Q: The target is an anti-sigma factor antagonist from Mycobacteriaceae: MIDVGNEDAGPAASGTVEEWFGRVVVIAVSGDLDMVTAPRLNVAIDAAIRKDPQALVVDLSAVDFLASAGMGVLIAASQRLANSTGFGVVAHGPATSRPLMLLGIDSLLDVFDTLDEALTSVTTPATRR

The starting design is a 91-residue minibinder: MSLREFLKEMFEEYKKLGFSEENIKELLKMDYEYGLKKGKLRKYLGDALYGAFASLYKDDEEKVKLLKSFRDFFKENIDDSEEFKEFLEED

Structure prediction before any mutation:
């Protein structure tokens, strides 16, 4: 019948949560990431970048729909952080990793199935450029 | 310009950028279903590809202008979701 939501007295709406794992910032996104909500992610990324992280990971594991506007924010973040700050995206399944793969931007963005994989990768220097 | 002619022109432009018609169609199907769920098909489908591609080509004014024309055509011309859905399912 019902997913248990006895803590649903608070606003569990679409949003972002900033978490730190050492010097890596993770922005966990929930709900739909579309043209109405994508600006919130952009603001969260801007705020996180100003804290000079070693790397930034956007975790889409709780995202139910990833629209073009959301992908646009991810692309812009990757371009902004290129060669200065590690960047990765956690996406798994048809709502998130599939649209990224359809655009072939998974080679432009480092996309990982899990947060642990992303954290490991963005803290490992790449030397093959 | 008819919807079919517009879509073929749009797919050819995305193909020139390296994006297959099949993949663009699947993406549009996802946004079509989402737009129906939100009750605002024109709005959501009109912006279906715009955000990602505008970011990819932000410094190319001619491409951004073209992408805006695609968005605007969708917003003005997608009133019958069944016609669009049928086109997306054709090979």
């Amino acid at each position: 019948m019902i997913d248990v939501g006895n803590e649903d007295a608070g606003p569990a709406a679409s949003g972002t949560v900033e978490e730190w794992f050492g010097r890596v910032v993770v922005i966990a996104v929930s709900g739909d990431l579309d043209m109405v909500t994508a600006p919130r992610l952009n603001v969260a990324i801007d705020a996180a970048i100003r804290k000079d992280p070693q790397a930034l990971v956007v975790d889409l594991s709780a995202v139910d729909f990833l629209a073009s506007a959301g992908m646009g924010v991810l692309i812009a973040a990757s371009q902004r952080l290129a060669n200065s700050t590690g960047f990765g995206v956690v996406a798994h399944g048809p709502a998130t990793s599939r649209p990224l793969m359809l655009l072939g931007i998974d080679s432009l963005l480092d996309v990982f199935d899990t947060l642990d994989e992303a954290l490991t990768s963005v803290t490992t220097p790449a030397t093959r450029r | 310009m008819s919807l079919r002619e517009f879509l073929k022109e749009m797919f050819e432009e995305y193909k020139k950028l390296g994006f297959s018609e099949e993949n663009i169609k699947e993406l549009l199907k996802m946004d079509y279903e989402y737009g129906l769920k939100k009750g605002k098909l024109r709005k959501y489908l009109g912006d279906a590809l715009y955000g990602a591609f505008a970011s990819l080509y932000k410094d190319d004014e001619e491409k951004v202008k073209l992408l805006k024309s695609f968005r605007d055509f969708f917003k003005e011309n997608i009133d019958d979701s069944e016609e669009f859905k049928e086109f997306l399912e054709e090979d």

How does it sit on the target?

A: The structures and binding effects described here are all computed, not measured. The binder's helix 2 lays Leu27 against the target's Pro99, Leu102 and Leu103, while its Tyr34 and Lys38 reach the target's loop residue Asp32. Helix 3 meets target Asp34 and Met35, and the start of helix 4 hydrogen-bonds through its backbone to target Ser68.

Q: In the binder, does changing tyrosine 34 to phenylalanine and leucine 56 to threonine hurt or help binding?

A: It is predicted to hurt greatly, and no reliable pose emerges. Phenylalanine lacks the hydroxyl that bonded to target Asp32, and threonine offers less nonpolar surface to target Ile75. Either substitution could be responsible.

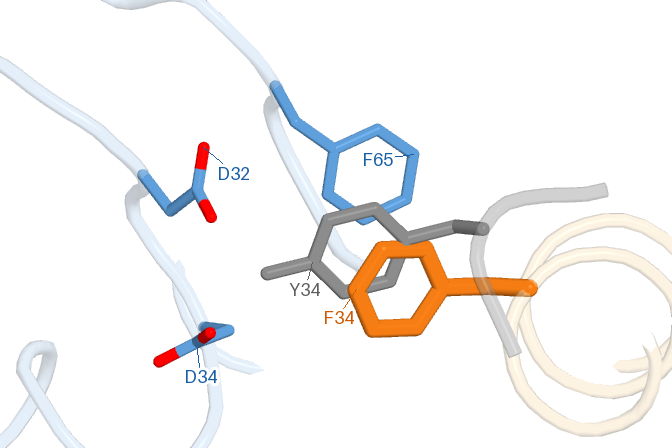
Tyrosine 34 to phenylalanine, with the old side chain gray, the new one orange, and target Asp32, Asp34 and Phe65 blue. In every panel, a dashed line is a polar contact in that particular model; the text follows the consensus of the predictions, so the two can differ.

Q: Does alanine 52 to leucine favour binding or disfavour it?

A: The prediction disfavours it. This helix 4 residue keeps its bonds to target Ser68 and reaches Met71, Leu103 and Ile105, but binder Leu27, Phe53 and Ser55 each lose packing. The extra bulk may displace them.

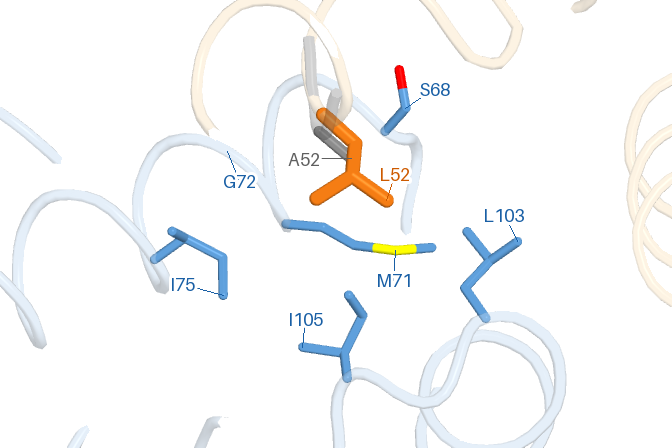
Alanine 52 to leucine, near target Ser68, Met71 and Ile105.

Q: How would you describe the impact of tyrosine 34 to lysine?

A: Positive, by prediction, and this becomes the running best. The hydrogen bond to target Asp32 becomes a salt bridge, while contact with target Phe65 remains. Lysine's charged tip and hydrocarbon stem probably suit this pairing of an acid and a ring.

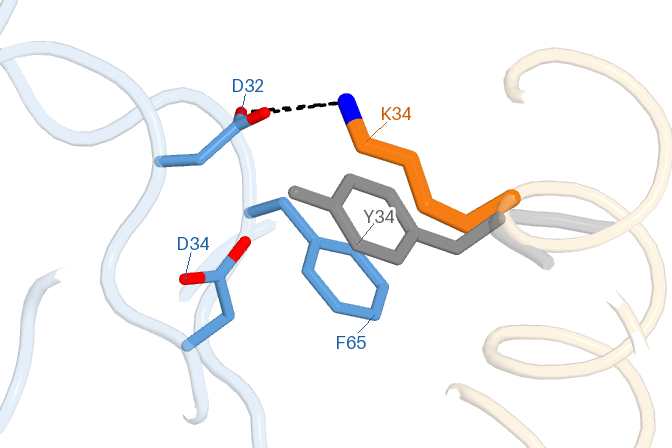
Tyrosine 34 to lysine, beside target Asp32 and Phe65.

Q: How does a variant with leucine 27 to phenylalanine and alanine 52 to serine compare with the running best?

A: Its predicted affinity falls far short. One substitution enlarges a hydrophobic contact and the other adds a hydroxyl near target Ser68, but without a dependable pose the cause is unclear.

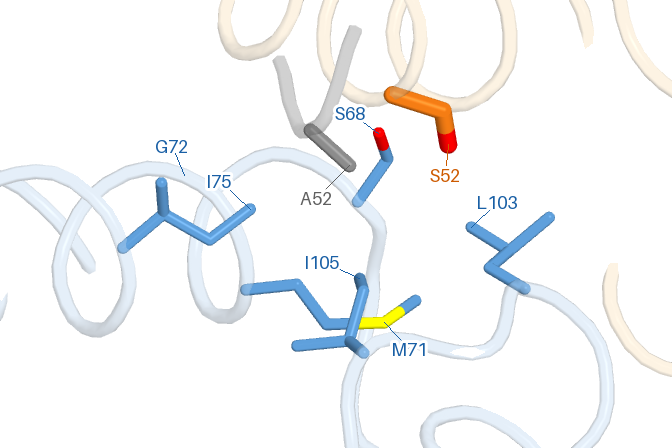
Alanine 52 to serine, overlaid on the earlier pose near target Ser68 and Met71.

Q: Say whether leucine 27 to phenylalanine alone hurts or helps.

A: It hurts modelled binding badly, again leaving the placement uncertain. In this background, replacing the leucine that rests on target Pro99, Leu102 and Leu103 is damaging even without the serine.

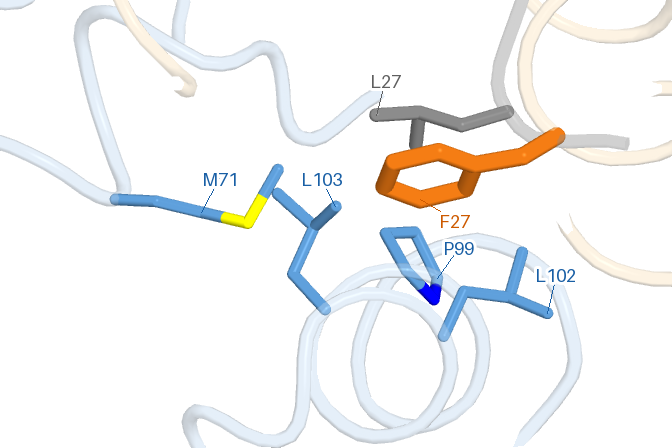
Leucine 27 to phenylalanine, overlaid on the earlier pose near target Pro99, Leu102 and Leu103.

Q: Does serine 55 to valine favour binding or disfavour it?

A: Disfavours it, as computed. Valine adds contact between helix 4 and target Ala76 but cannot make serine's hydrogen bond to the backbone of target Gly72. That bond may matter more, though polar contacts also shift elsewhere.

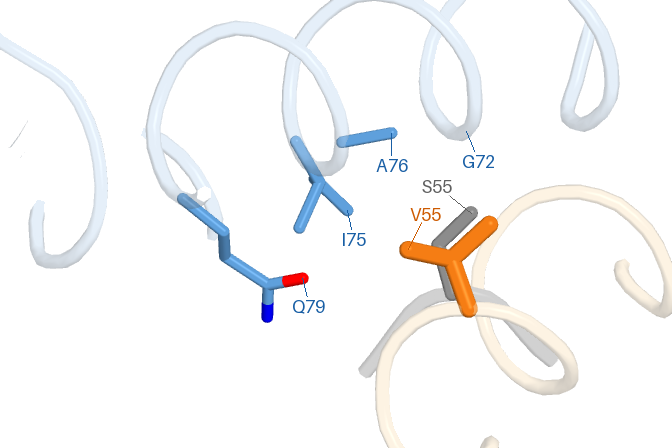
Serine 55 to valine, facing target Gly72, Ile75 and Ala76.

Q: What is the impact of asparagine 23 to tryptophan with lysine 58 to asparagine?

A: Strongly negative in the prediction, with no trustworthy pose. Binder Asn23, in helix 2, bonded to the backbone of target Leu102, whereas the loop lysine only grazed target Gln79. That casts suspicion on the tryptophan, but neither substitution is isolated.

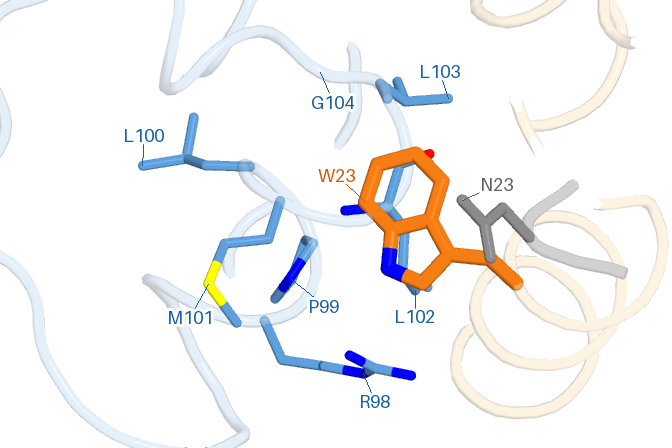
Asparagine 23 to tryptophan, overlaid on the earlier pose near target Leu102 and Leu103.

Q: How does aspartate 31 to threonine compare with the running best?

A: It is predicted to outperform it, and is carried forward with Lys34. Either helix 2 residue only brushes target Phe65, so local contacts explain little. The benefit may be indirect, since binder Asp47 gains a backbone hydrogen bond to target Ser68 and contact with Ala69.

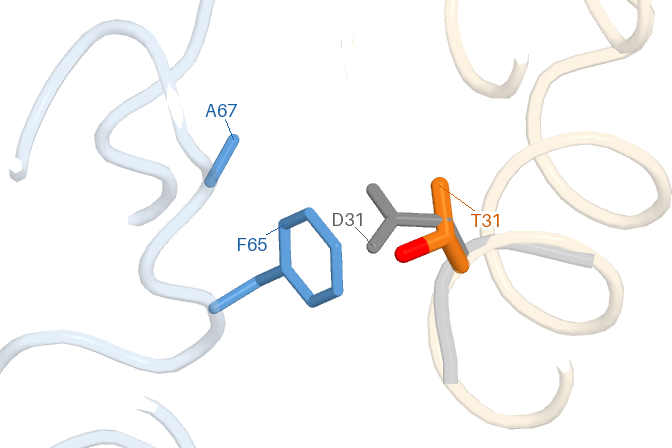
Aspartate 31 to threonine, near target Phe65 and Ala67.

Q: Does leucine 27 to phenylalanine with lysine 85 to leucine hurt or help?

A: It helps predicted binding, and both join the running best. The ring keeps leucine's partners and also reaches target Met71, while binder position 85, in helix 6, makes no lasting target contact. Since phenylalanine fared badly before, its effect seems to depend on binder Thr31, Leu85 or both.

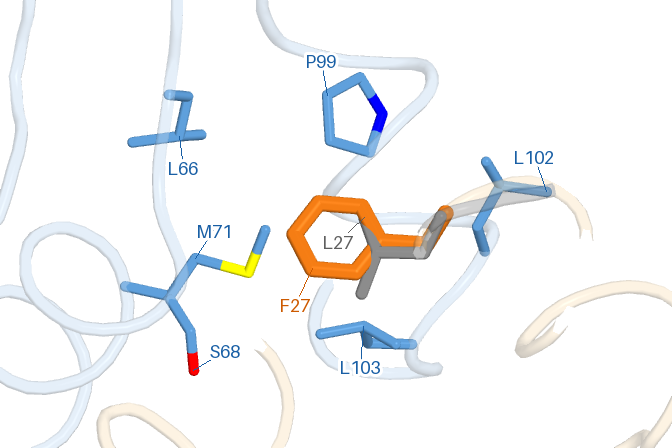
Leucine 27 to phenylalanine, among target Met71, Pro99, Leu102 and Leu103.

Q: Do lysine 34 to arginine and glycine 51 to arginine together favour binding or disfavour it?

A: They strongly disfavour it in the model. Binder position 34 loses its salt bridge to target Asp32. Position 51, in helix 4, now touches target Ala69 but gives up its backbone bond to Ser68.

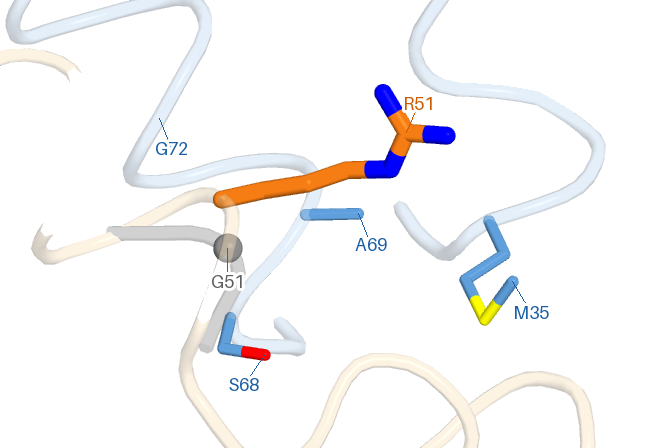
Glycine 51 to arginine, near target Ser68 and Ala69.

Q: How would you describe the impact of lysine 34 to arginine alone?

A: Negligible, the prediction suggests, so lysine stays. Arginine preserves both the bridge to target Asp32 and the contact with Phe65. The previous loss therefore points to binder Arg51, alone or in combination, perhaps crowding a close backbone approach.

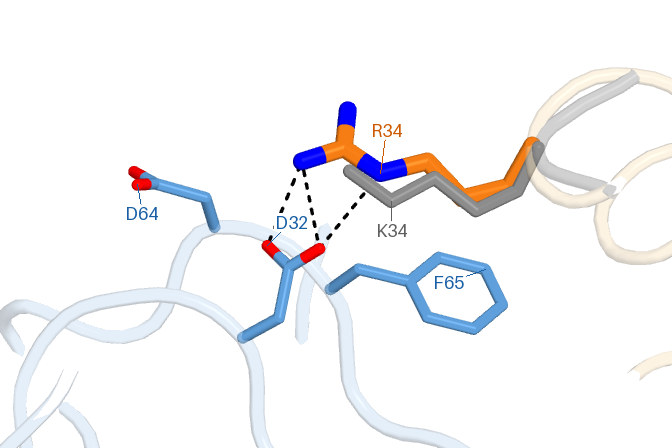
Lysine 34 to arginine, beside target Asp32, Asp64 and Phe65.

Q: How does methionine 30 to arginine compare with the running best?

A: It matches it closely in computed affinity and is not kept. This helix 2 position trades packing against target Pro99 for a hydrogen bond to the backbone of Pro94, possibly an even exchange.

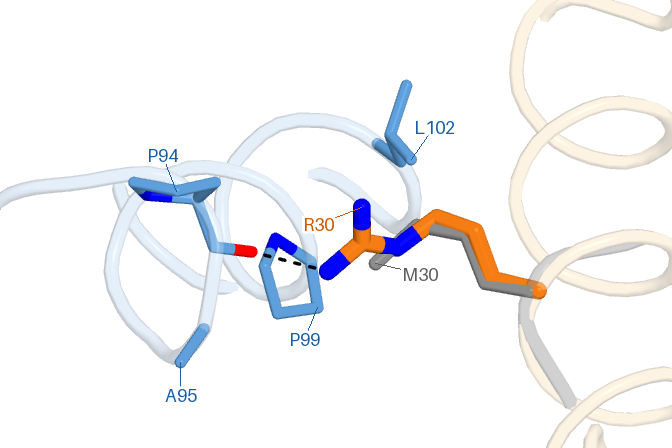
Methionine 30 to arginine, near target Pro94 and Pro99.

Q: Say whether alanine 48 to asparagine hurts or helps.

A: It is expected to hurt. This helix 3 residue loses its backbone bond to target Ser68, and binder Lys34 and Lys38 lose their bridges to target Asp32. New contacts form elsewhere but apparently do not compensate.

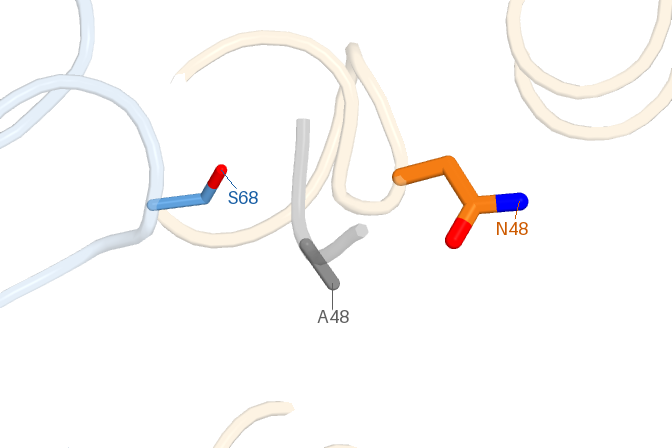
Alanine 48 to asparagine, beside target Ser68.

Q: Does glutamate 26 to alanine favour binding or disfavour it?

A: Neither, it seems from the model, so glutamate stays. Alanine still touches target Leu102 from helix 2 but drops the salt bridge to target Arg98, which suggests that this bridge contributes little.

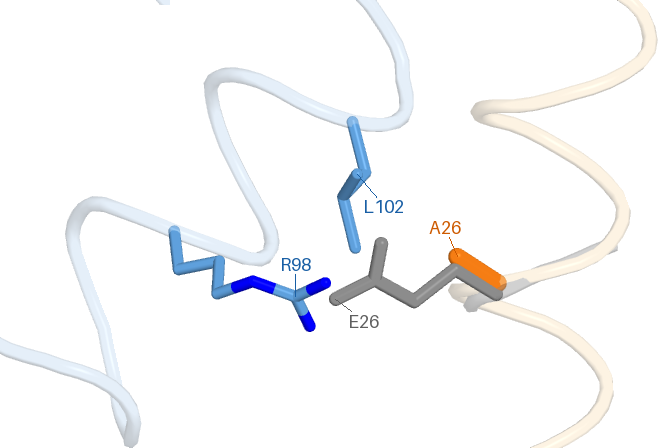
Glutamate 26 to alanine, near target Arg98 and Leu102.

Q: What is the impact of aspartate 47 to asparagine?

A: Negative, according to the prediction. From helix 3, aspartate lies against target Met35 and bonds to the backbone of Ser68 and Ala69, whereas asparagine makes only glancing contact. A negative charge probably suits the backbone amides at the start of that target helix.

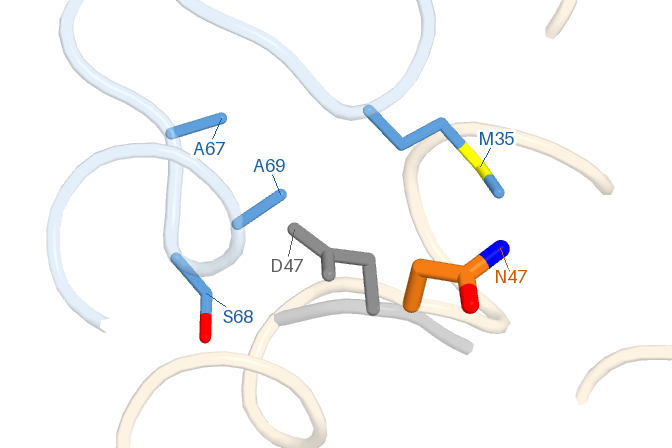
Aspartate 47 to asparagine, near target Met35, Ser68 and Ala69.

Q: How does reverting lysine 34 to tyrosine compare with the running best?

A: It falls short in predicted affinity. The salt bridge to target Asp32 goes back to a hydrogen bond, supporting the idea that positive charge matters here.

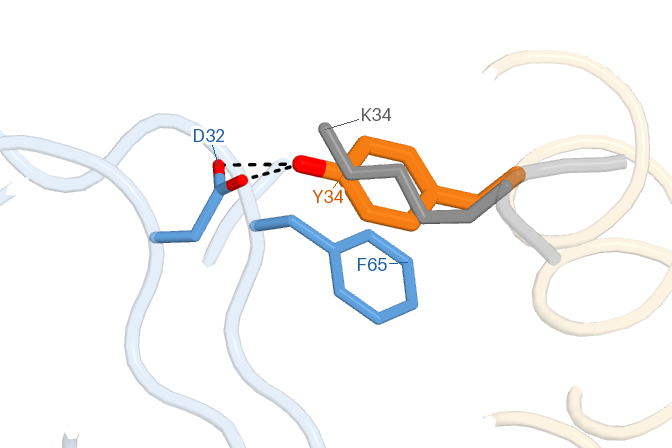
Lysine 34 to tyrosine, beside target Asp32 and Phe65.

Q: Does lysine 34 to aspartate hurt or help?

A: It hurts computed binding severely. Contact with target Phe65 survives, but the bridge to target Asp32 is gone, and the two acids probably repel. Binder Tyr44 also loses its hold on the target's Asp34.

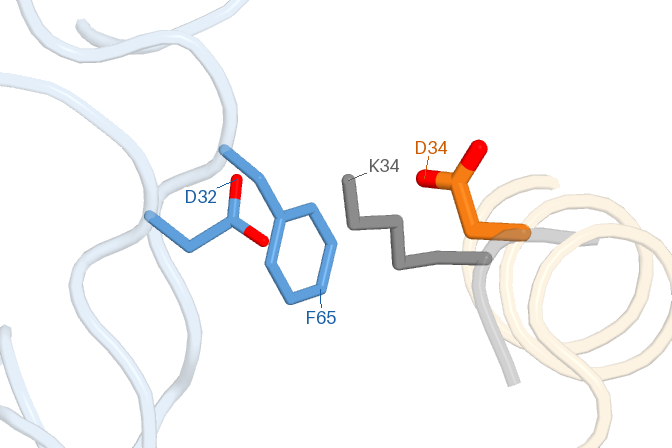
Lysine 34 to aspartate, beside target Asp32 and Phe65.

Q: In the present background, does alanine 52 to leucine favour binding or disfavour it?

A: The model strongly disfavours it. Alanine already reaches target Met71 and Ile105 here. Leucine adds target Leu103, but binder Asp47 loses packing and a hydrogen bond at target Ser68, again suggesting too little room.

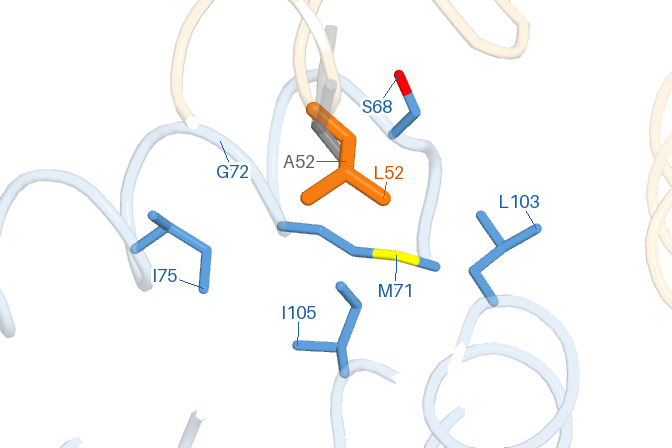
Alanine 52 to leucine, among target Ser68, Met71, Leu103 and Ile105.

Q: How would you describe the impact of isoleucine 24 to phenylalanine?

A: Very negative, as predicted. Isoleucine, in helix 2, only skims target Leu102 and Leu103, while the ring sits more firmly on Leu103. The contacts do not explain the loss.

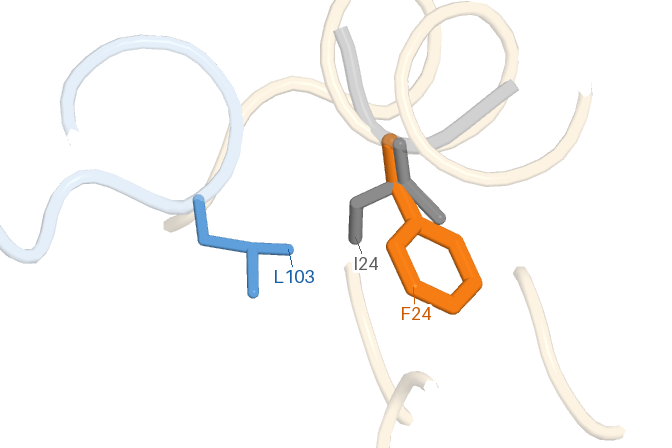
Isoleucine 24 to phenylalanine, beside target Leu103.

Q: Which design comes out best overall?

A: The one combining leucine 27 to phenylalanine, aspartate 31 to threonine, tyrosine 34 to lysine and lysine 85 to leucine. It is predicted to bind far better than the start, with a confidently modelled interface.

Its sequence is: MSLREFLKEMFEEYKKLGFSEENIKEFLKMTYEKGLKKGKLRKYLGDALYGAFASLYKDDEEKVKLLKSFRDFFKENIDDSEEFLEFLEED

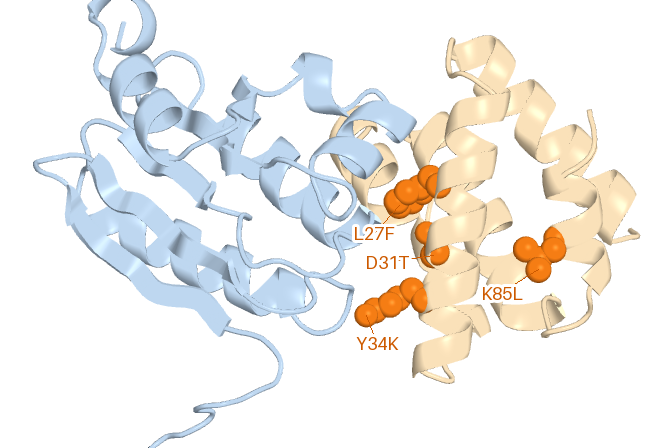
The final complex, with the target pale blue, the binder pale orange and the side chains that differ from the start as orange spheres.

Q: What does this target want from a binder?

A: The predictions favour lysine or arginine at binder position 34, pairing with target Asp32 and resting on Phe65. They also favour a close approach to target Ser68, made by the binder's Asp47 and its small Ala48, Gly51 and Ala52, with serine at 55 bonding to target Gly72. The target's patch around Pro99, Leu102 and Leu103 takes a hydrophobic residue at binder position 27, though phenylalanine is favoured only in the background containing Thr31 and Leu85.

Binder positions 26 and 30 appear more tolerant. The predictions argue against an acid at 34, larger residues at 48, 52 and probably 51, asparagine at 47, valine at 55 and phenylalanine at 24. An added contact seems worth little if it disturbs the hydrogen bonds around it.